Nanobody variants against a Thermoproteaceae peroxiredoxin

The nanobody covers a largely nonpolar patch of helices on a peroxiredoxin family protein from Thermoproteaceae. The site extends onto neighbouring loops, the N-terminus and a strand, with acidic side chains along one edge. All structures and binding effects described here are computed, and none has been measured.

Target sequence: MADKISMIVFTGTDDKMIPVGVISQAAAALGYEVYIFFTGWAMFKLLKQPMGEVWPKEFEGMVPKLKEGMARLKAPSWKDMLKQAKSMGAKVYVCSMMAEAAGLKKEDFDPTLVDDVVGVTTFLEQAKGGQVLFI

Starting nanobody: QVQLVESGGGVVQPGRSLRLSCAASGFTYRTGTMGWYRQAPGKQRELVASIRSYDGATNYADSVKGRFTISRDNSKNTMYLQMNSLKPEDTAVYYCATVELGEHEFTYEMHWGQGTQVTVSS

Predicted structure:
């Protein structure tokens, strides 16, 4: 039975997108079943016209240094990390209730990032027996 | 450098079986998983099954669970995909692949074979 990890991605600040990318890539590379559910504010990061960056206020002054360090490491963007995870089998979903509440449909999301718009029952069935992270 | 050669594809009737083989060479300590992927016309390539190098843990796409079995023979450096109860929707080019782990947690490289065609039709 494969190891399984499921991530609920809620907050949508750019600092949190980094571990979403890193964890999803690593788990997929190690043969985990990987399911990623974007809900709340985070689903807006997956639009065809994505929202701009949002960083925690107390760390805004450090963002340029963080970006410089990530560039020195040749780290991909969180979107590229997510696309790589998907190429290894990871699945990316958007919460149907939250999308509907925001007046959004599947076609509003980037098809290179989003596999489907699904409900919480689909998430619970797919997450069963695995590790669950809320980010 | 990892090299992968697939074989065993063909044309079969629904309900029949095929066994795909992937002869592999050049594995490194950085090989994380080996697997089978498929691409149907007009669709994106998808994971079918994978096997993790260090402990043999397997992962299957929902669409093939219970019908397909991935296995490997380390003495022959060969990976297999047993495909039972084939359906027309299984028609695709099947690729053997490895995921090579990089030095950093965010550097991964996939190596692909050339693919073998599986066609399921009456």
């Amino acid at each position: 039975m494969a190891d399984k990890i499921s991530m609920i991605v809620f907050t949508g600040t750019d600092d949190k997108m980094i571990p979403v990318g890193v964890i999803s890539q690593a788990a997929a590379a190690l043969g985990y079943e990987v399911y990623i559910f974007f809900t709340g504010w985070a689903m807006f990061k997956l639009l065809k016209q994505p929202m701009g960056e949002v960083w925690p206020k107390e760390f805004e002054g450090m963002v340029p240094k963080l970006k410089e360090g990530m560039a020195r490491l040749k780290a991909p963007s969180w979107k590229d990390m997510l696309k790589q995870a998907k190429s290894m089998g990871a699945k990316v979903y958007v919460c149907s209730m939250m999308a509907e509440a925001a007046g959004l449909k599947k076609e509003d999301f980037d098809p290179t990032l989003v596999d489907d718009v699904v409900g919480v029952t689909t998430f619970l069935e797919q997450a069963k027996g695995g590790q669950v992270l809320f980010i | 450098q990892v090299q992968l050669v697939e074989s065993g594809g063909g044309v079969v009737q629904p309900g029949r079986s095929l066994r795909l083989s992937c002869a592999a060479s050049g594995f490194t300590y950085r090989t994380g998983t080996m697997g089978w992927y498929r691409q149907a016309p007009g669709k994106q390539r998808e994971l079918v099954a994978s096997i993790r190098s260090y402990d043999g843990a397997t992962n299957y796409a929902d669409s093939v669970k219970g019908r397909f079995t991935i296995s490997r023979d380390n003495s022959k450096n060969t990976m297999y995909l047993q495909m039972n109860s084939l359906k027309p929707e299984d028609t695709a080019v099947y690729y053997c692949a490895t995921v090579e782990l990089g030095e950093h947690e965010f550097t991964y490289e996939m190596h692909w074979g050339q693919g073998t065609q599986v066609t399921v039709s009456s």

Numbering is sequential along each chain, without an antibody scheme. In the starting model, the binder's CDR3 lays V99, F106, Y108 and M110 against the helical patch, while T33 of CDR1 touches target L30. Binder R52 and K65 form salt bridges with target D3 and E33, respectively. Each mutant is made from, and compared with, the best binder so far, called the working design.

1. The Y108→F mutation compromises predicted affinity for the target. Binder Y108 rests against target Q25, A26 and A29, whereas the mutant cannot be placed reliably. Only the hydroxyl is removed, which suggests that it matters, although the contacts do not show why.

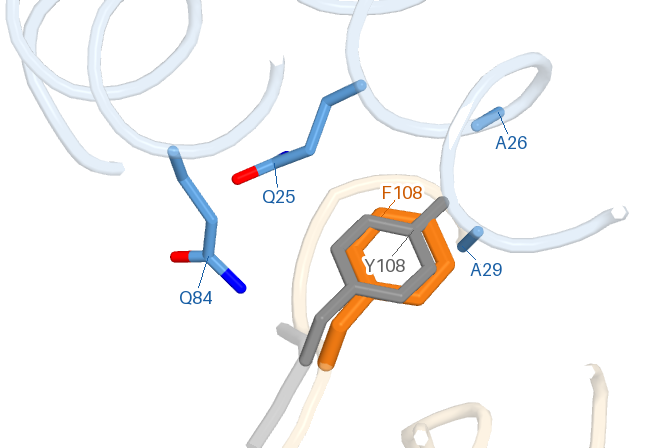
Y108→F beside target Q25, A26, A29 and Q84, with the old side chain gray, the new one orange and target residues blue. Only one of the repeated predictions is pictured each time, with dashes for its possible hydrogen bonds; the description keeps to bonds found in a majority of the models.

2. Once R52→Q + F106→W is introduced, the modelled interaction weakens greatly. Binder R52 pairs with target D3 and hydrogen-bonds to the backbone of target L30, while F106 nestles among target L73, A75, P76 and M81. The mutant has no dependable pose. Losing arginine's charge is a plausible cause, but the edits are not separated here.

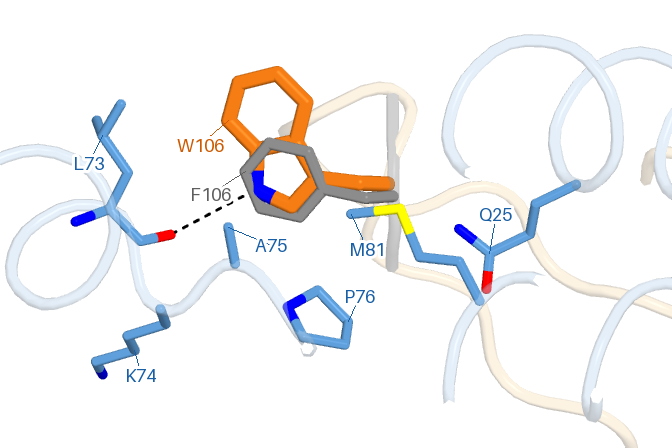
F106→W with target Q25, L73, A75, P76 and M81.

3. With F106→W + Y108→F, the binder is predicted to bind more weakly than the working design. Both original rings lie against the target, and the placement of their replacements is uncertain. Y108→F is unfavorable alone, so the result need not implicate tryptophan.

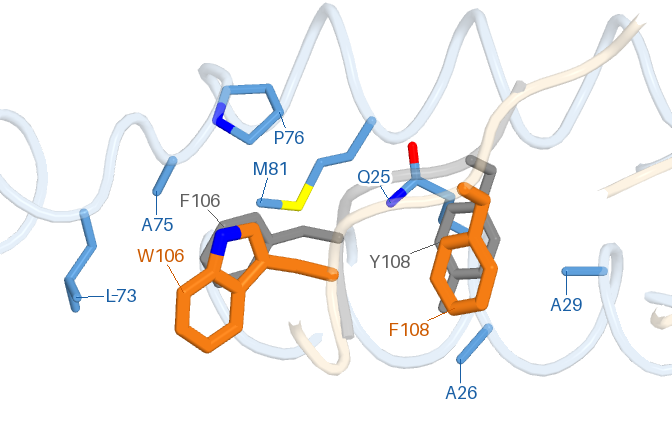
F106→W + Y108→F with target Q25, A26, A29, L73 and M81.

4. T33→Q — predicted call: far worse. The short threonine in CDR1 sits against target L30, and with glutamine the model finds no convincing arrangement. There may be too little room for a longer side chain.

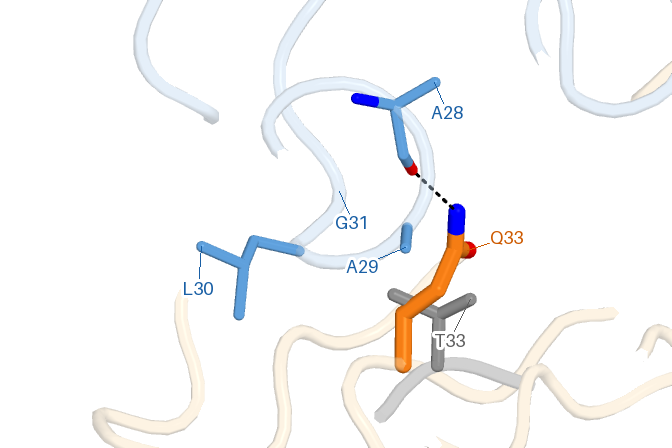
T33→Q with target A28, A29, L30 and G31.

5. Consider T33→R + Y108→F. The pair badly hurts predicted binding, leaving no trustworthy pose in which to follow the contacts with target L30 and its helix. The loss exceeds that from Y108→F alone, again suggesting that binder position 33 accommodates long side chains poorly.

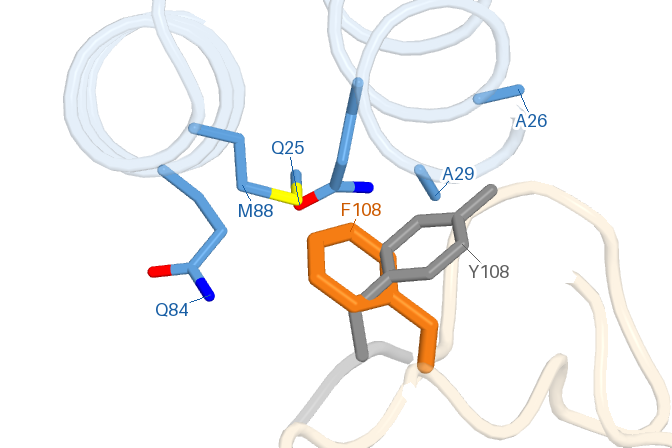
Y108→F with target Q25, A26, A29, Q84 and M88.

6. The T31→I + Y108→F edits compromise computed affinity. Binder T31, in CDR1, has no lasting contact with the target, and the mutant's pose is unresolved. Removing the Y108 hydroxyl could account for the loss, so the starting nanobody remains the working design with little learned about isoleucine.

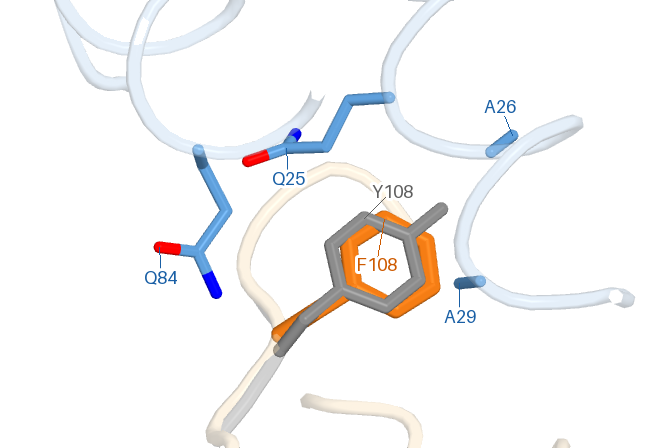
Y108→F with target Q25, A26, A29 and Q84.

7. Once Y54→S is introduced, the predicted interaction strengthens. Neither side chain at this CDR2 position holds a steady contact with the target. Elsewhere, binder R52 stops packing against target L30, and binder T58 loses its backbone hydrogen bond with target A2. These changes do not explain the gain. Y54→S is carried forward into the working design.

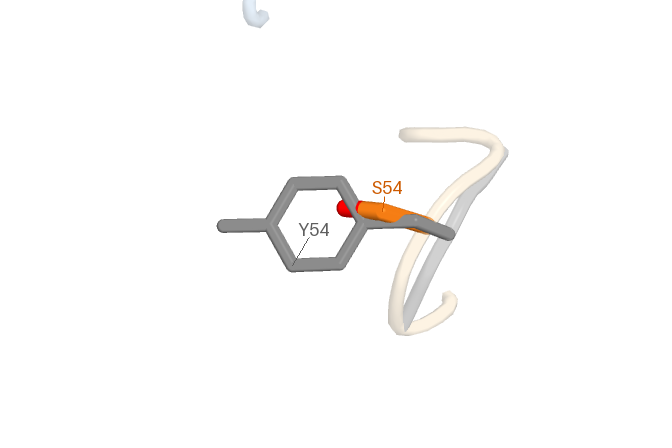
Y54→S, with no target residue near enough to draw.

8. With S50→Y + T58→I in CDR2, the binder is expected to bind far more weakly than the working design. Binder S50 only grazes target G31, whereas tyrosine presses against it and hydrogen-bonds to its backbone. Isoleucine gives up threonine's faint contact with target M1 and A2. Despite new packing by binder R52 and L101, T33 and R52 lose their hydrogen bonds to the target backbone at A29 and L30, and T33 leaves target L30. The added contacts seem a poor exchange, though neither edit can be blamed alone.

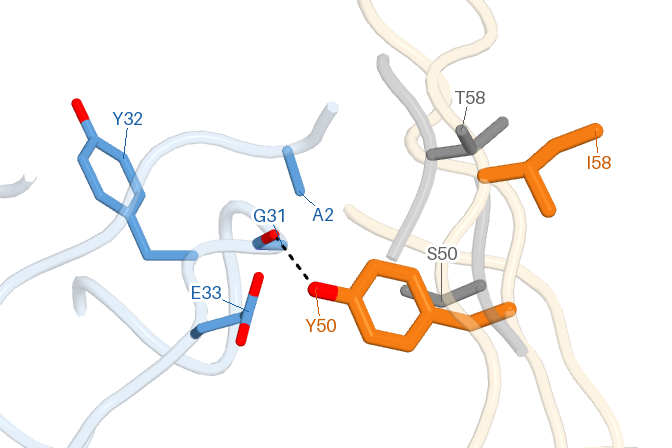
S50→Y + T58→I with target A2, G31, Y32 and E33.

9. N59→F — predicted call: worse. In CDR2, phenylalanine keeps asparagine's contact with target A2 and also reaches target E33. Binder T58 regains its backbone bond, and binder D62 no longer lies near the like charge of target E33, but the K65 salt bridge disappears. A bulky nonpolar group may interfere with that charge pairing.

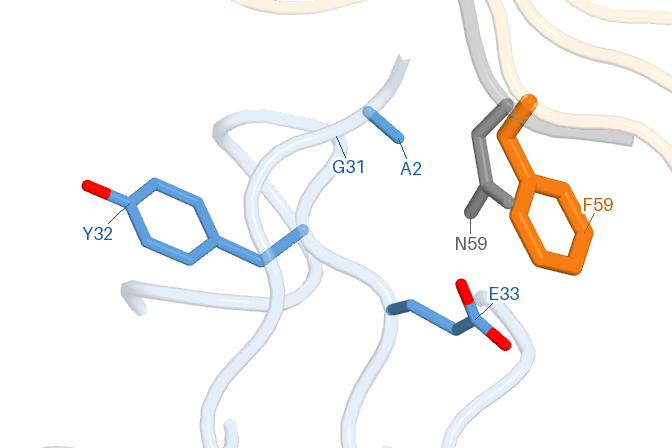
N59→F with target A2, G31, Y32 and E33.

10. Consider N59→M + H104→V. The pair hurts modelled binding. Methionine also touches target A2 and E33, while valine in CDR3 loses histidine's glancing contact with target L73. Binder D62 again parts from target E33, and binder T33 loses its hydrogen bond to target A29. The K65 salt bridge survives, so nonpolar bulk beside an acid may be the shared problem, although H104→V could contribute.

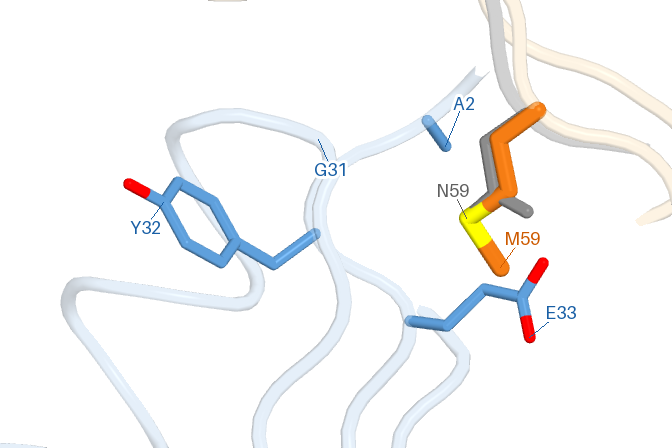
N59→M with target A2, G31, Y32 and E33.

11. The N59→D + Y108→L edits severely compromise predicted affinity. Aspartate loses contact with target A2. Leucine touches target Q25, Q84 and M88, abandoning target A26 and A29 and the hydrogen bond from its own backbone to Q84. The pose shifts: binder T33 and L101 find new contacts, while framework L47 and K65 release target G89 and E33. Repulsion near the acidic edge and loss of the ring may both play a part.

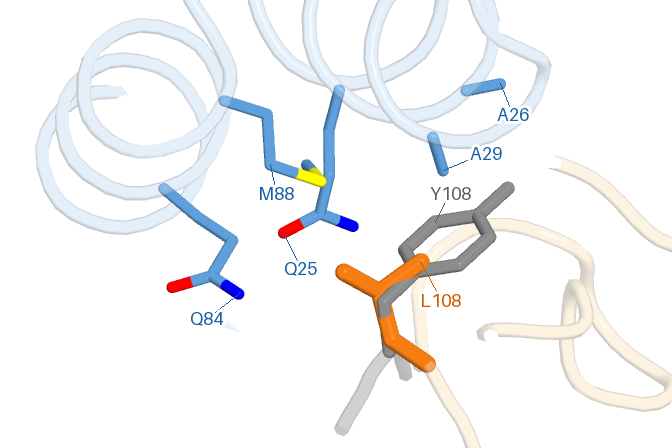
Y108→L with target Q25, A26, A29, Q84 and M88.

12. Once F106→W + M110→K is introduced, the computed interaction persists essentially unaltered. Tryptophan meets the same target residues as phenylalanine, namely L73, A75, P76 and M81. Lysine trades methionine's packing against target M88 for a hydrogen bond to target S87. Both edits may be tolerated, or their effects may cancel, and neither is kept.

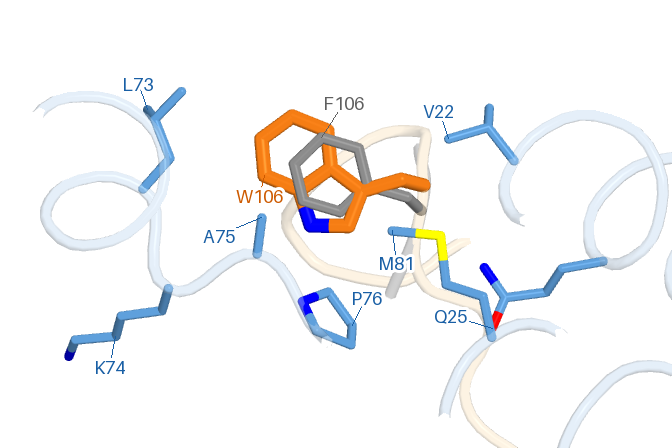
F106→W with target V22, Q25, L73, A75, P76 and M81.

13. With F106→P, the binder is predicted to bind more weakly than the working design. Proline retains target M81, and its backbone hydrogen-bonds to target Q25, but contact with target L73, A75 and P76 is lost. Binder R52 regains packing against target L30. A large ring probably covers the nonpolar cluster better than compact proline can.

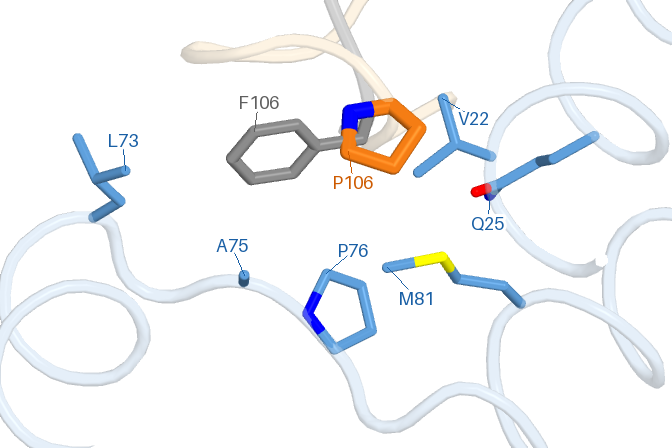
F106→P with target Q25, L73, A75, P76 and M81.

14. Y29→S — predicted call: no appreciable difference. Neither residue at this CDR1 position engages the target consistently, which fits a neutral result. The working design keeps tyrosine.

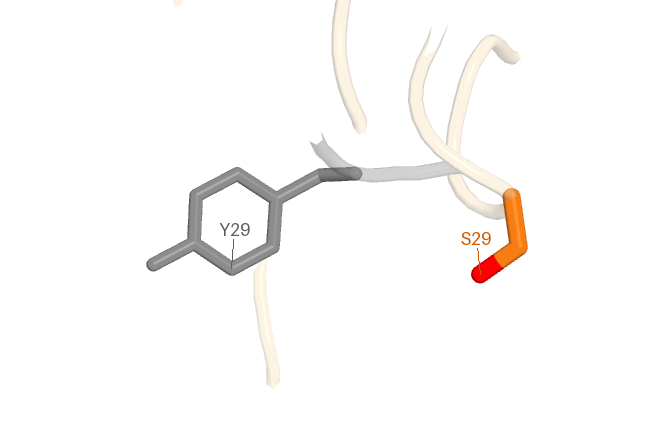
Y29→S, with the old binder laid onto the new pose and no target residue near enough to draw.

15. Consider G32→L + S53→I. The pair helps predicted binding. In CDR1, glycine scarcely reaches target A29, whereas leucine settles against it. Binder position 53, in CDR2, has no stable target contact before or after, and binder F106 slips away from target P76. The added nonpolar packing is a plausible explanation, but neither edit is tested alone. Both join the working design.

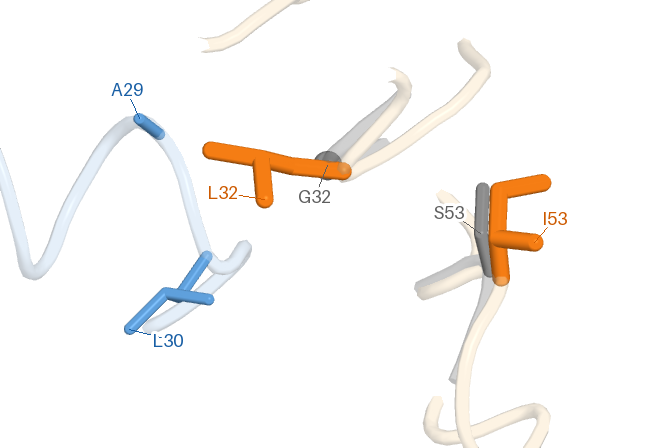
G32→L + S53→I with target A29 and L30.

16. The V99→Y mutation sharply compromises predicted affinity. Valine in CDR3 spans target A29 and M88, while tyrosine keeps only M88. Binder Y37 and F106 gain contacts with target M88 and Q25, but binder L32 and L47 lose theirs with target A29 and M88. The larger ring appears to disturb a closely fitted region, and the edit is dropped.

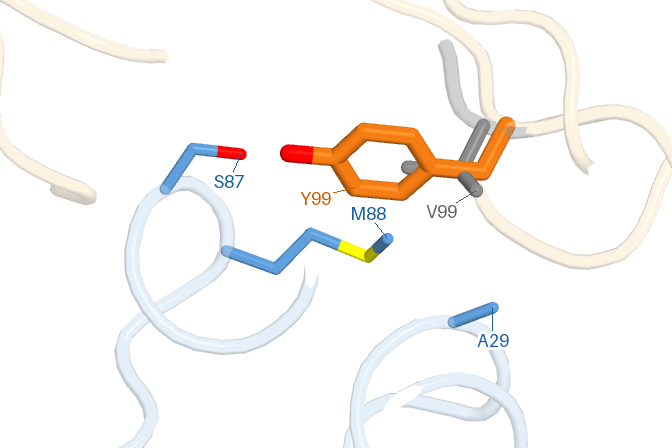
V99→Y with target A29, S87 and M88.

The best design overall is mutant 15, which carries G32→L + S53→I + Y54→S. It is predicted to bind far better than the starting nanobody, and its interface is modelled with confidence.

Final sequence: QVQLVESGGGVVQPGRSLRLSCAASGFTYRTLTMGWYRQAPGKQRELVASIRISDGATNYADSVKGRFTISRDNSKNTMYLQMNSLKPEDTAVYYCATVELGEHEFTYEMHWGQGTQVTVSS

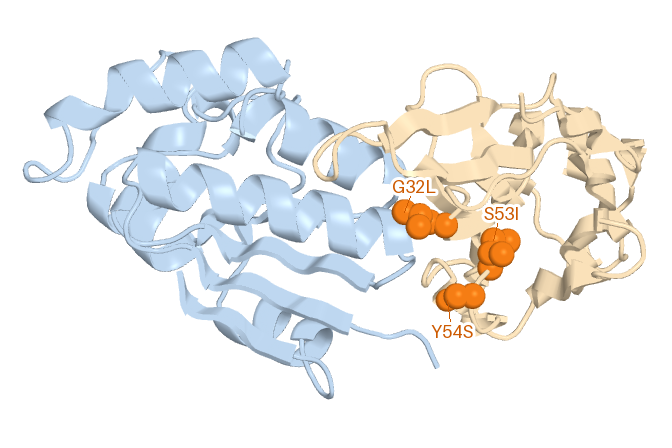
The whole final complex, with the target pale blue, the binder pale orange and the side chains that differ from the start as orange spheres.

The predictions favor a binder that fits closely over target A29, L30 and M88. Compact side chains suit binder positions 33 and 99, with L32, L47 and M110 supplying nonpolar packing around them. Position 108 does best with tyrosine, and position 106 with an aromatic ring facing target L73, A75 and M81. Serine is preferred to tyrosine at binder position 54 for reasons the contacts leave open, and L32 and I53 are supported only as a pair.

Along the acidic edge, the favored models keep binder R52 and K65 paired with target D3 and E33. They also keep hydrogen bonds from binder T33, R52 and N59 to the target backbone at A29, L30 and G31, so position 59 appears to need a small, neutral, polar side chain. The predictions argue against long side chains at binder position 33, nonpolar bulk at 59, a large ring at 99, proline at 106 and removal of the hydroxyl at 108. New contacts tend not to pay when they displace the existing hydrogen bonds, salt bridges or close packing.